Student: This site on an actinomycete polyketide cyclase offers aromatic and aliphatic side chains, mostly on helices, mixed with a few charged and polar groups. How does a 65-residue minibinder cover the oily parts while leaving the polar ones satisfied?

The target is: MARLPDEVVAAIGRITIAAGDLELILAWIGADQAGGNAFEVLARPGEPVRAARGSVEFATPEYRQAYLPVVEIAAKLLAKRHAVVSAMWVSEAPDESERRWELLDDKTHVRQLVDPRALDELSRQLLEARNRLVAIVTAQLNNDPVPAP

The starting binder is: MKMFEKAKEVAKTEEGKEFLKEVKGMGLTSSEIIEMVKKILEENPDNDFKQMRGYLALFEFVFLR

Tutor: We can compare each variant with the baseline, the best design so far. All the structures and outcomes here are computed predictions about the interface, not measurements.

Student: Binder V62, on helix 4, only grazes target L24 and R130. Would V62→E be a gain or a loss for binding?

Tutor: A predicted loss. The glutamate sits near target D21, and repulsion between the two negative charges is the likely cost. V62 stays.

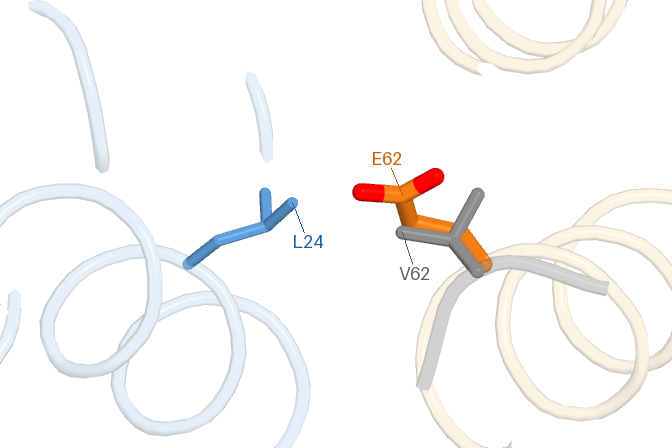
V62→E beside target L24, with the old side chain gray, the new one orange and the target's residues blue. Each close-up shows one of several predicted models, with close polar atoms joined by dashes; a bond that most other predictions lack is treated as absent in the text.

Student: Binder F63 rests against target L24, I25, W28 and V134, and its backbone hydrogen-bonds to R130. Is binding preserved, improved or reduced following F63→L?

Tutor: Improved, in the model, so L63 joins the baseline. Leucine keeps all those contacts except V134, while binder L58 now reaches target F39 and binder F59 reaches target I25. The smaller side chain may let helix 4 settle a little differently.

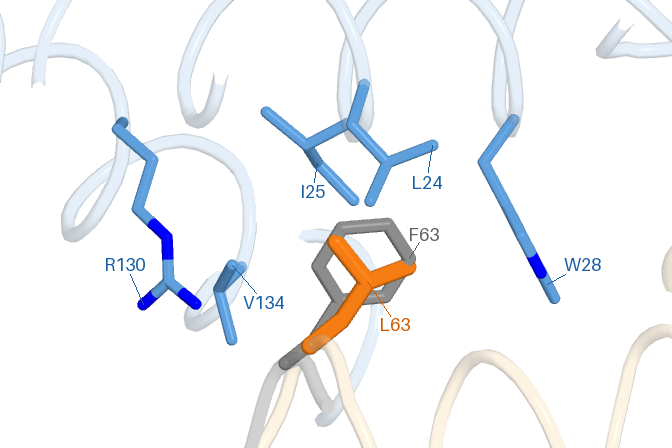
F63→L among target L24, I25, W28, R130 and V134.

Student: With that leucine against target L24, I25 and W28, which way does L63→D shift affinity?

Tutor: Sharply downward, by prediction, and no reliable bound arrangement emerges. Aspartate would probably have to shed water to enter this hydrophobic patch, with little in return. We keep L63.

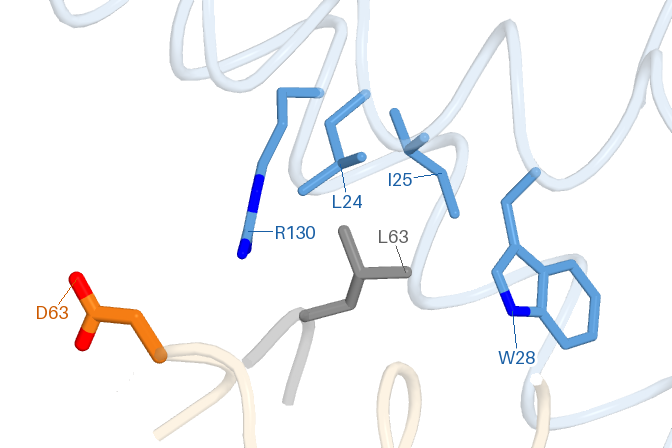
L63→D laid onto the baseline pose, with target L24, I25, W28 and R130.

Student: Binder Y55 lies against target W28, A31 and G36 through A38, hydrogen-bonding to that stretch's backbone and, through its own backbone, to W28. Binder R65 forms a salt bridge with target D21 but sits near the like-charged R130. Is Y55→Q + R65→I a gain or a loss?

Tutor: A large computed loss, with no trustworthy placement of the binder, so neither is kept. Losing the ring, the salt bridge or both could be responsible.

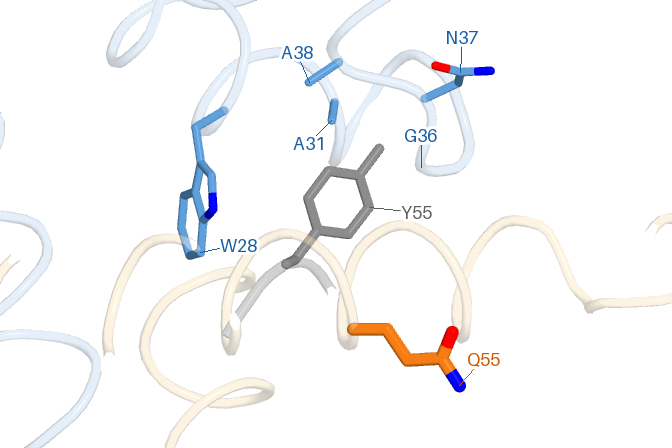
Y55→Q laid onto the baseline pose, with target W28, A31, G36, N37 and A38.

Student: On helix 1, binder F4 touches target W28, V137, Q140 and L141. Does F4→Y preserve, improve or reduce binding?

Tutor: It greatly reduces predicted binding, and F4 stays. Tyrosine keeps those contacts and even adds a hydrogen bond to target Y67, so the contacts don't explain the drop. An extra hydrogen bond is no guarantee of improvement.

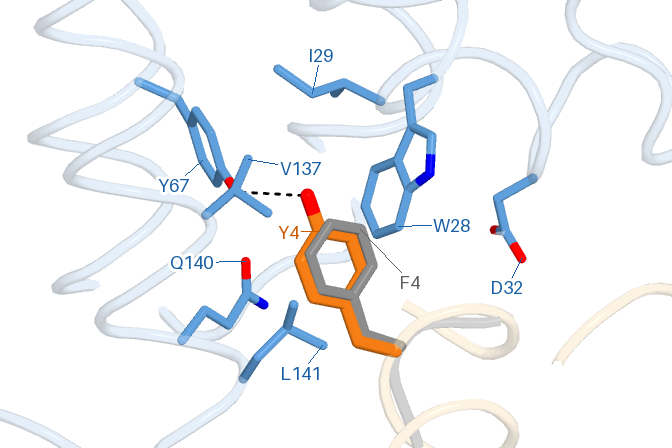
F4→Y with target W28, Y67, V137, Q140 and L141.

Student: Back at binder Y55, with its ring on target W28 and its bonds to the nearby backbone, where does Y55→E alone send affinity?

Tutor: Far downward, the prediction says, and the binding mode becomes uncertain. This isolates the tyrosine, which we retain. Glutamate, like glutamine, can form hydrogen bonds, but presumably neither replaces a broad ring that also positions a hydroxyl.

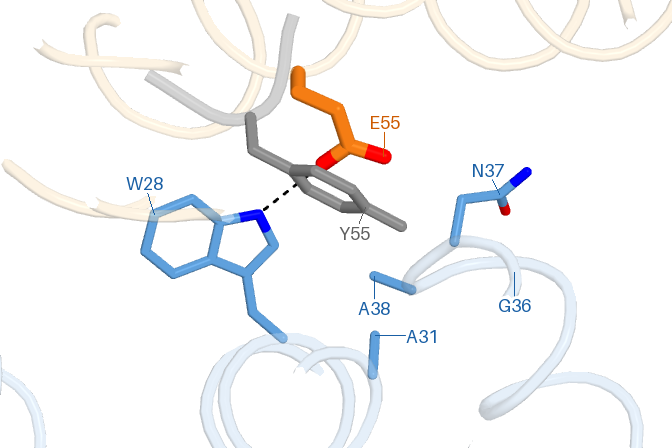
Y55→E with target W28, A31, G36, N37 and A38.

Student: Binder F4 still meets target W28, V137, Q140 and L141, while binder E9 has no consistent partner on the target. Would F4→M + E9→K be a gain or a loss?

Tutor: An expected gain, and both enter the baseline. Methionine touches target W28, Q140 and L141 but not V137, and K9 makes no lasting contact. A flexible hydrophobic chain may fit better than a rigid ring, though the credit can't be divided between the substitutions.

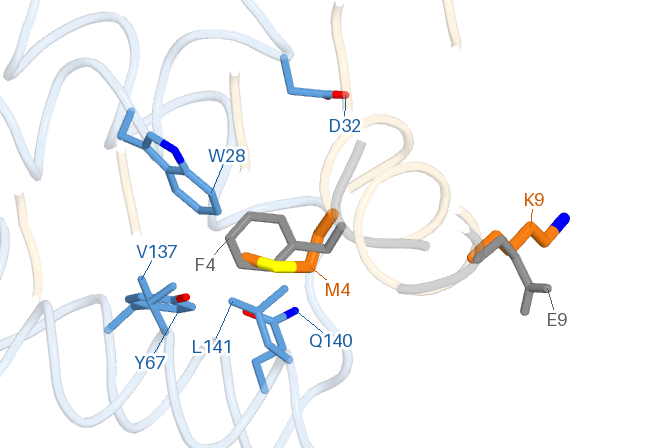
F4→M + E9→K, with target residues including W28, V137, Q140 and L141.

Student: Binder E5 has no regular contact with the target. Is binding preserved, improved or reduced after E5→K?

Tutor: Preserved, as modelled. Lysine finds no partner either, which probably explains why reversing the charge matters so little. The baseline keeps E5.

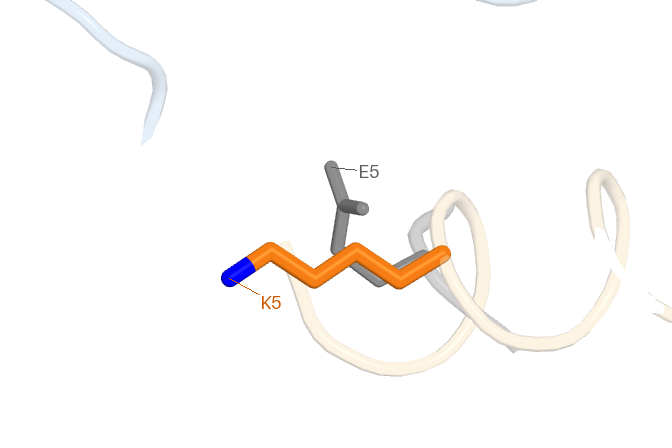
E5→K, with no target residue close enough to be drawn.

Student: Binder L58 touches both target W28 and F39. In which direction does L58→A move affinity?

Tutor: Steeply downward, by prediction, with no dependable docking. Alanine's methyl group is probably too short to bridge the two aromatic residues, so L58 remains.

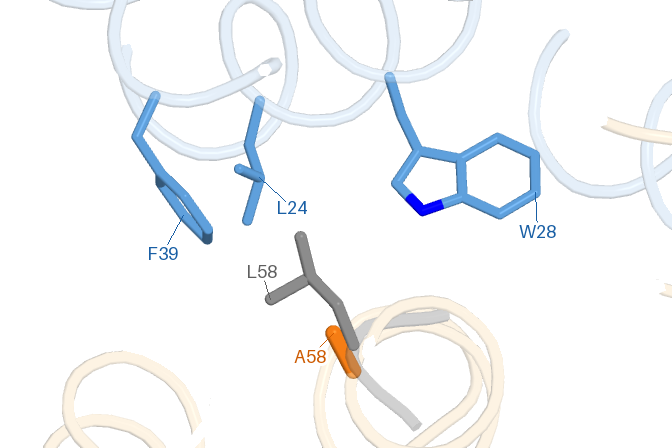
L58→A with target L24, W28 and F39.

Student: Binder K21, on helix 2, makes no persistent target contact, and binder L63 lies on target L24, I25 and W28. Is K21→E + L63→F a gain or a loss?

Tutor: Neither one, in the model, and the baseline stands. E21 finds no partner. Phenylalanine keeps leucine's contacts, including the backbone bond to target R130, while binder L58 loses target F39. Leucine does better when position 63 changes alone, so its advantage may depend on the rest of the sequence or be offset here by E21.

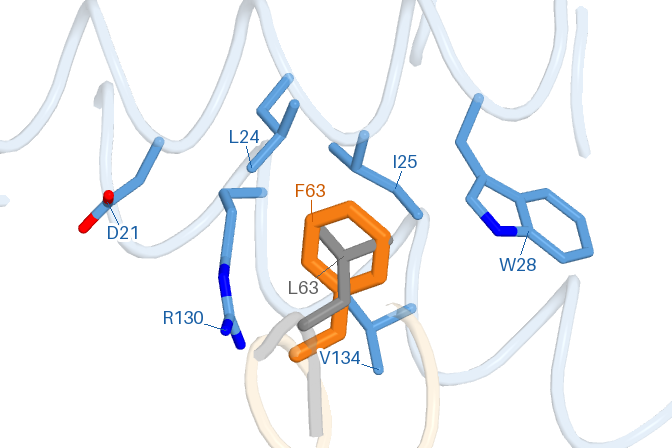
L63→F with target D21, L24, I25, W28, R130 and V134.

Student: Binder M3 nestles against target A31, D32 and G36, with its backbone hydrogen-bonded to D32. Does M3→Y leave binding preserved, improved or reduced?

Tutor: Predicted binding is much reduced, and no convincing complex forms. A bulky, rigid ring may not fit where methionine can bend along the target's surface. M3 stays.

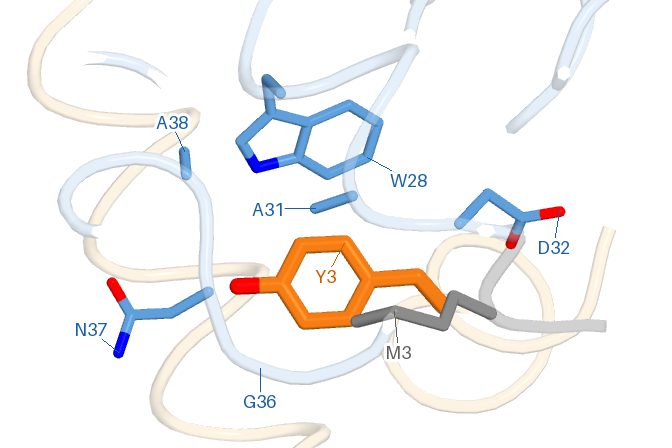
M3→Y with target W28, A31, D32, G36, N37 and A38.

Student: Binder K2 bonds through its backbone to target D32, and binder F59 spans target I25, W28, V134, V137, T138 and L141. Which way does K2→N + F59→V shift affinity?

Tutor: Downward; computed affinity drops greatly and the binder's position is unresolved, so both are discarded. Asparagine could still supply a backbone bond, whereas valine would probably leave much of the ring's space empty. That makes F59→V the likelier cause, though it isn't isolated.

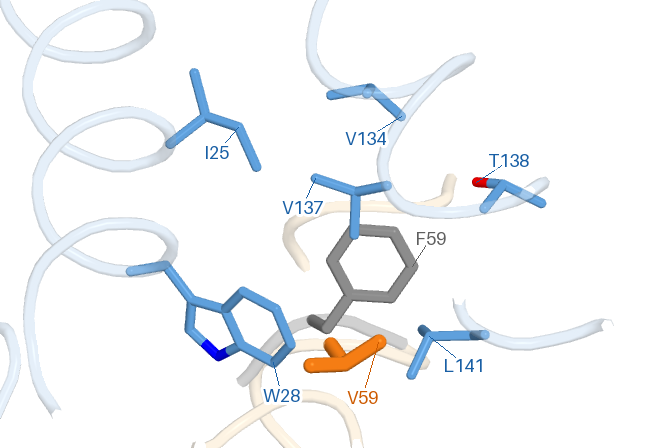
F59→V with target I25, W28, V134, V137, T138 and L141.

Student: Binder M4 contacts target W28, Q140 and L141, and binder L58 contacts target W28 and F39. Would M4→V + L58→M be a gain or a loss?

Tutor: A large predicted loss, so neither carries forward. V4 retains only target Q140, and M58 only target F39. Binder M3 picks up target W28, but binder M1 loses target S55 and its backbone bond to F58, and binder K8 loses its bond to target N143. Withdrawing both side chains from W28 plausibly loosens the interface, although either substitution could dominate.

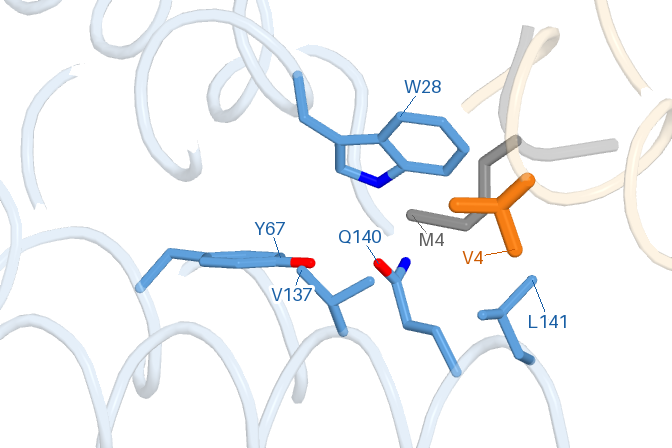
M4→V with target W28, Y67, V137, Q140 and L141.

Student: Binder A11, on helix 1, has no stable contact with the target. Is binding preserved, improved or reduced following A11→L?

Tutor: Improved, by prediction, and L11 joins the baseline. It only brushes target L141. Elsewhere, binder M3 trades target G36 for W28, binder M4 gains target V137, and binder F59 loses target T138. The benefit may come from how helix 1 sits more than from leucine's own contact.

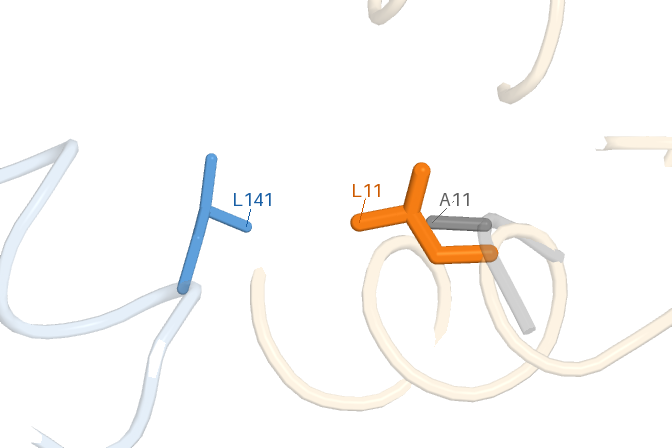
A11→L beside target L141.

Student: Binder M1 touches target A59 and Y67 and pairs backbone to backbone with F58. Binder K38, on helix 3, leans on target F39. Where does M1→Q + K38→Q take affinity?

Tutor: Far downward, as computed, with no well-defined complex, so the baseline is unchanged. Methionine and the long stem of lysine both offer nonpolar surface that glutamine may not match, but their separate shares are unknown.

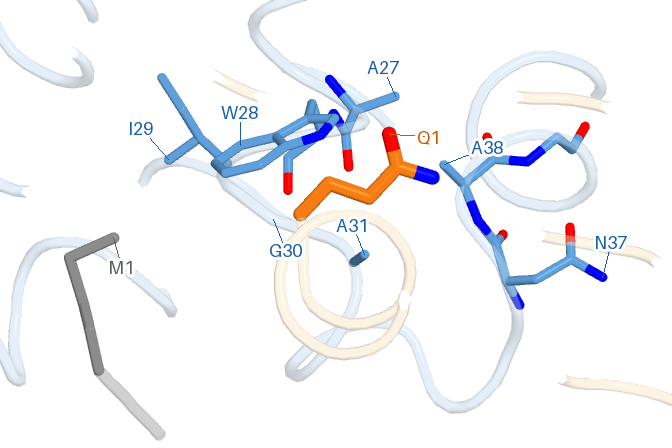
M1→Q laid onto the baseline pose, with target residues including W28, A31, N37, A38 and F39.

Student: Binder L41 lies against target N37 and F39, and binder L58 against target W28 and F39. Is L41→R + L58→K a gain or a loss?

Tutor: A heavy predicted loss, and the binder can't be placed reliably. Both leucines stay. Burying positive charges around target F39 probably costs more than any attraction to the rings repays, though neither substitution is tested alone.

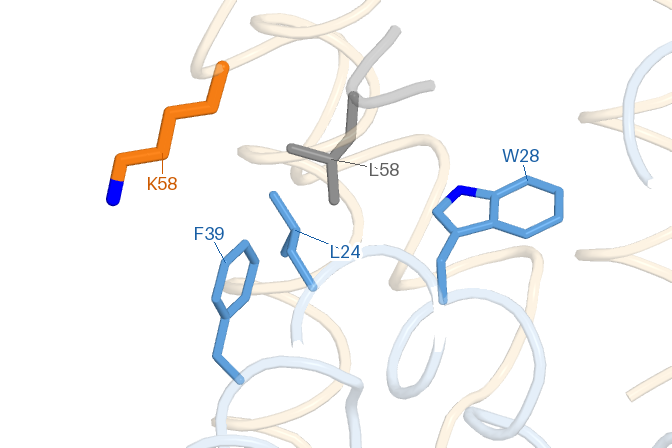
L58→K laid onto the baseline pose, with target L24, W28 and F39.

Student: Which design comes out best overall?

Tutor: The one carrying F4→M + E9→K + A11→L + F63→L. Its predicted binding is far better than that of the start, and its interface is modelled with confidence.

Its sequence is: MKMMEKAKKVLKTEEGKEFLKEVKGMGLTSSEIIEMVKKILEENPDNDFKQMRGYLALFEFVLLR

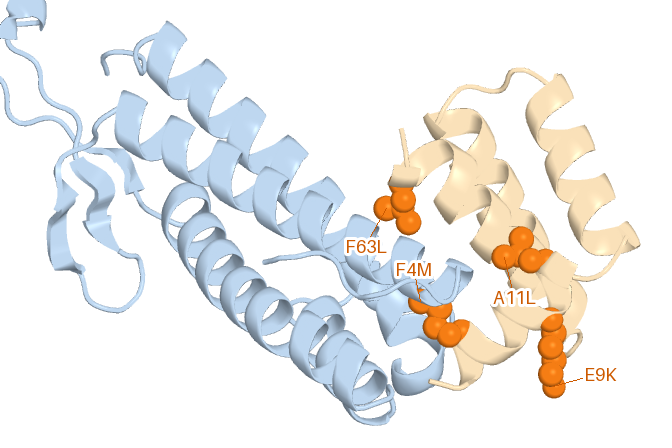
The whole final complex, with the target pale blue, the binder pale orange and the side chains that differ from the start as orange spheres.

Student: So what does this target want from a binder?

Tutor: The predictions favor surrounding target W28 with well-fitted, largely hydrophobic side chains. Binder helix 1 supplies flexible M3 and M4, with L11 at the edge of the interface. Helix 4 supplies aromatic Y55 and F59 and aliphatic L58 and L63, although phenylalanine is also workable at 63. On helix 3, binder I34, V37, K38 and L41 cover target F39.

Hydrogen bonds complete the modelled fit. The binder's backbone at positions 1 to 3 engages target F58 and D32, and at 63 it engages target R130. Binder K8 reaches target Q140 and N143, and binder Y55 reaches the backbone of target A38.

The predictions disfavor acidic residues at binder positions 55, 62 and 63, tyrosine at 3 or 4, and alanine at 58. Less certainly, since the evidence comes from paired substitutions, they also disfavor valine at 4 or 59, positive charge at 41 or 58, and glutamine at 1, 38 or 55. They favor keeping charge out of the hydrophobic contacts and choosing each side chain there for its reach and shape.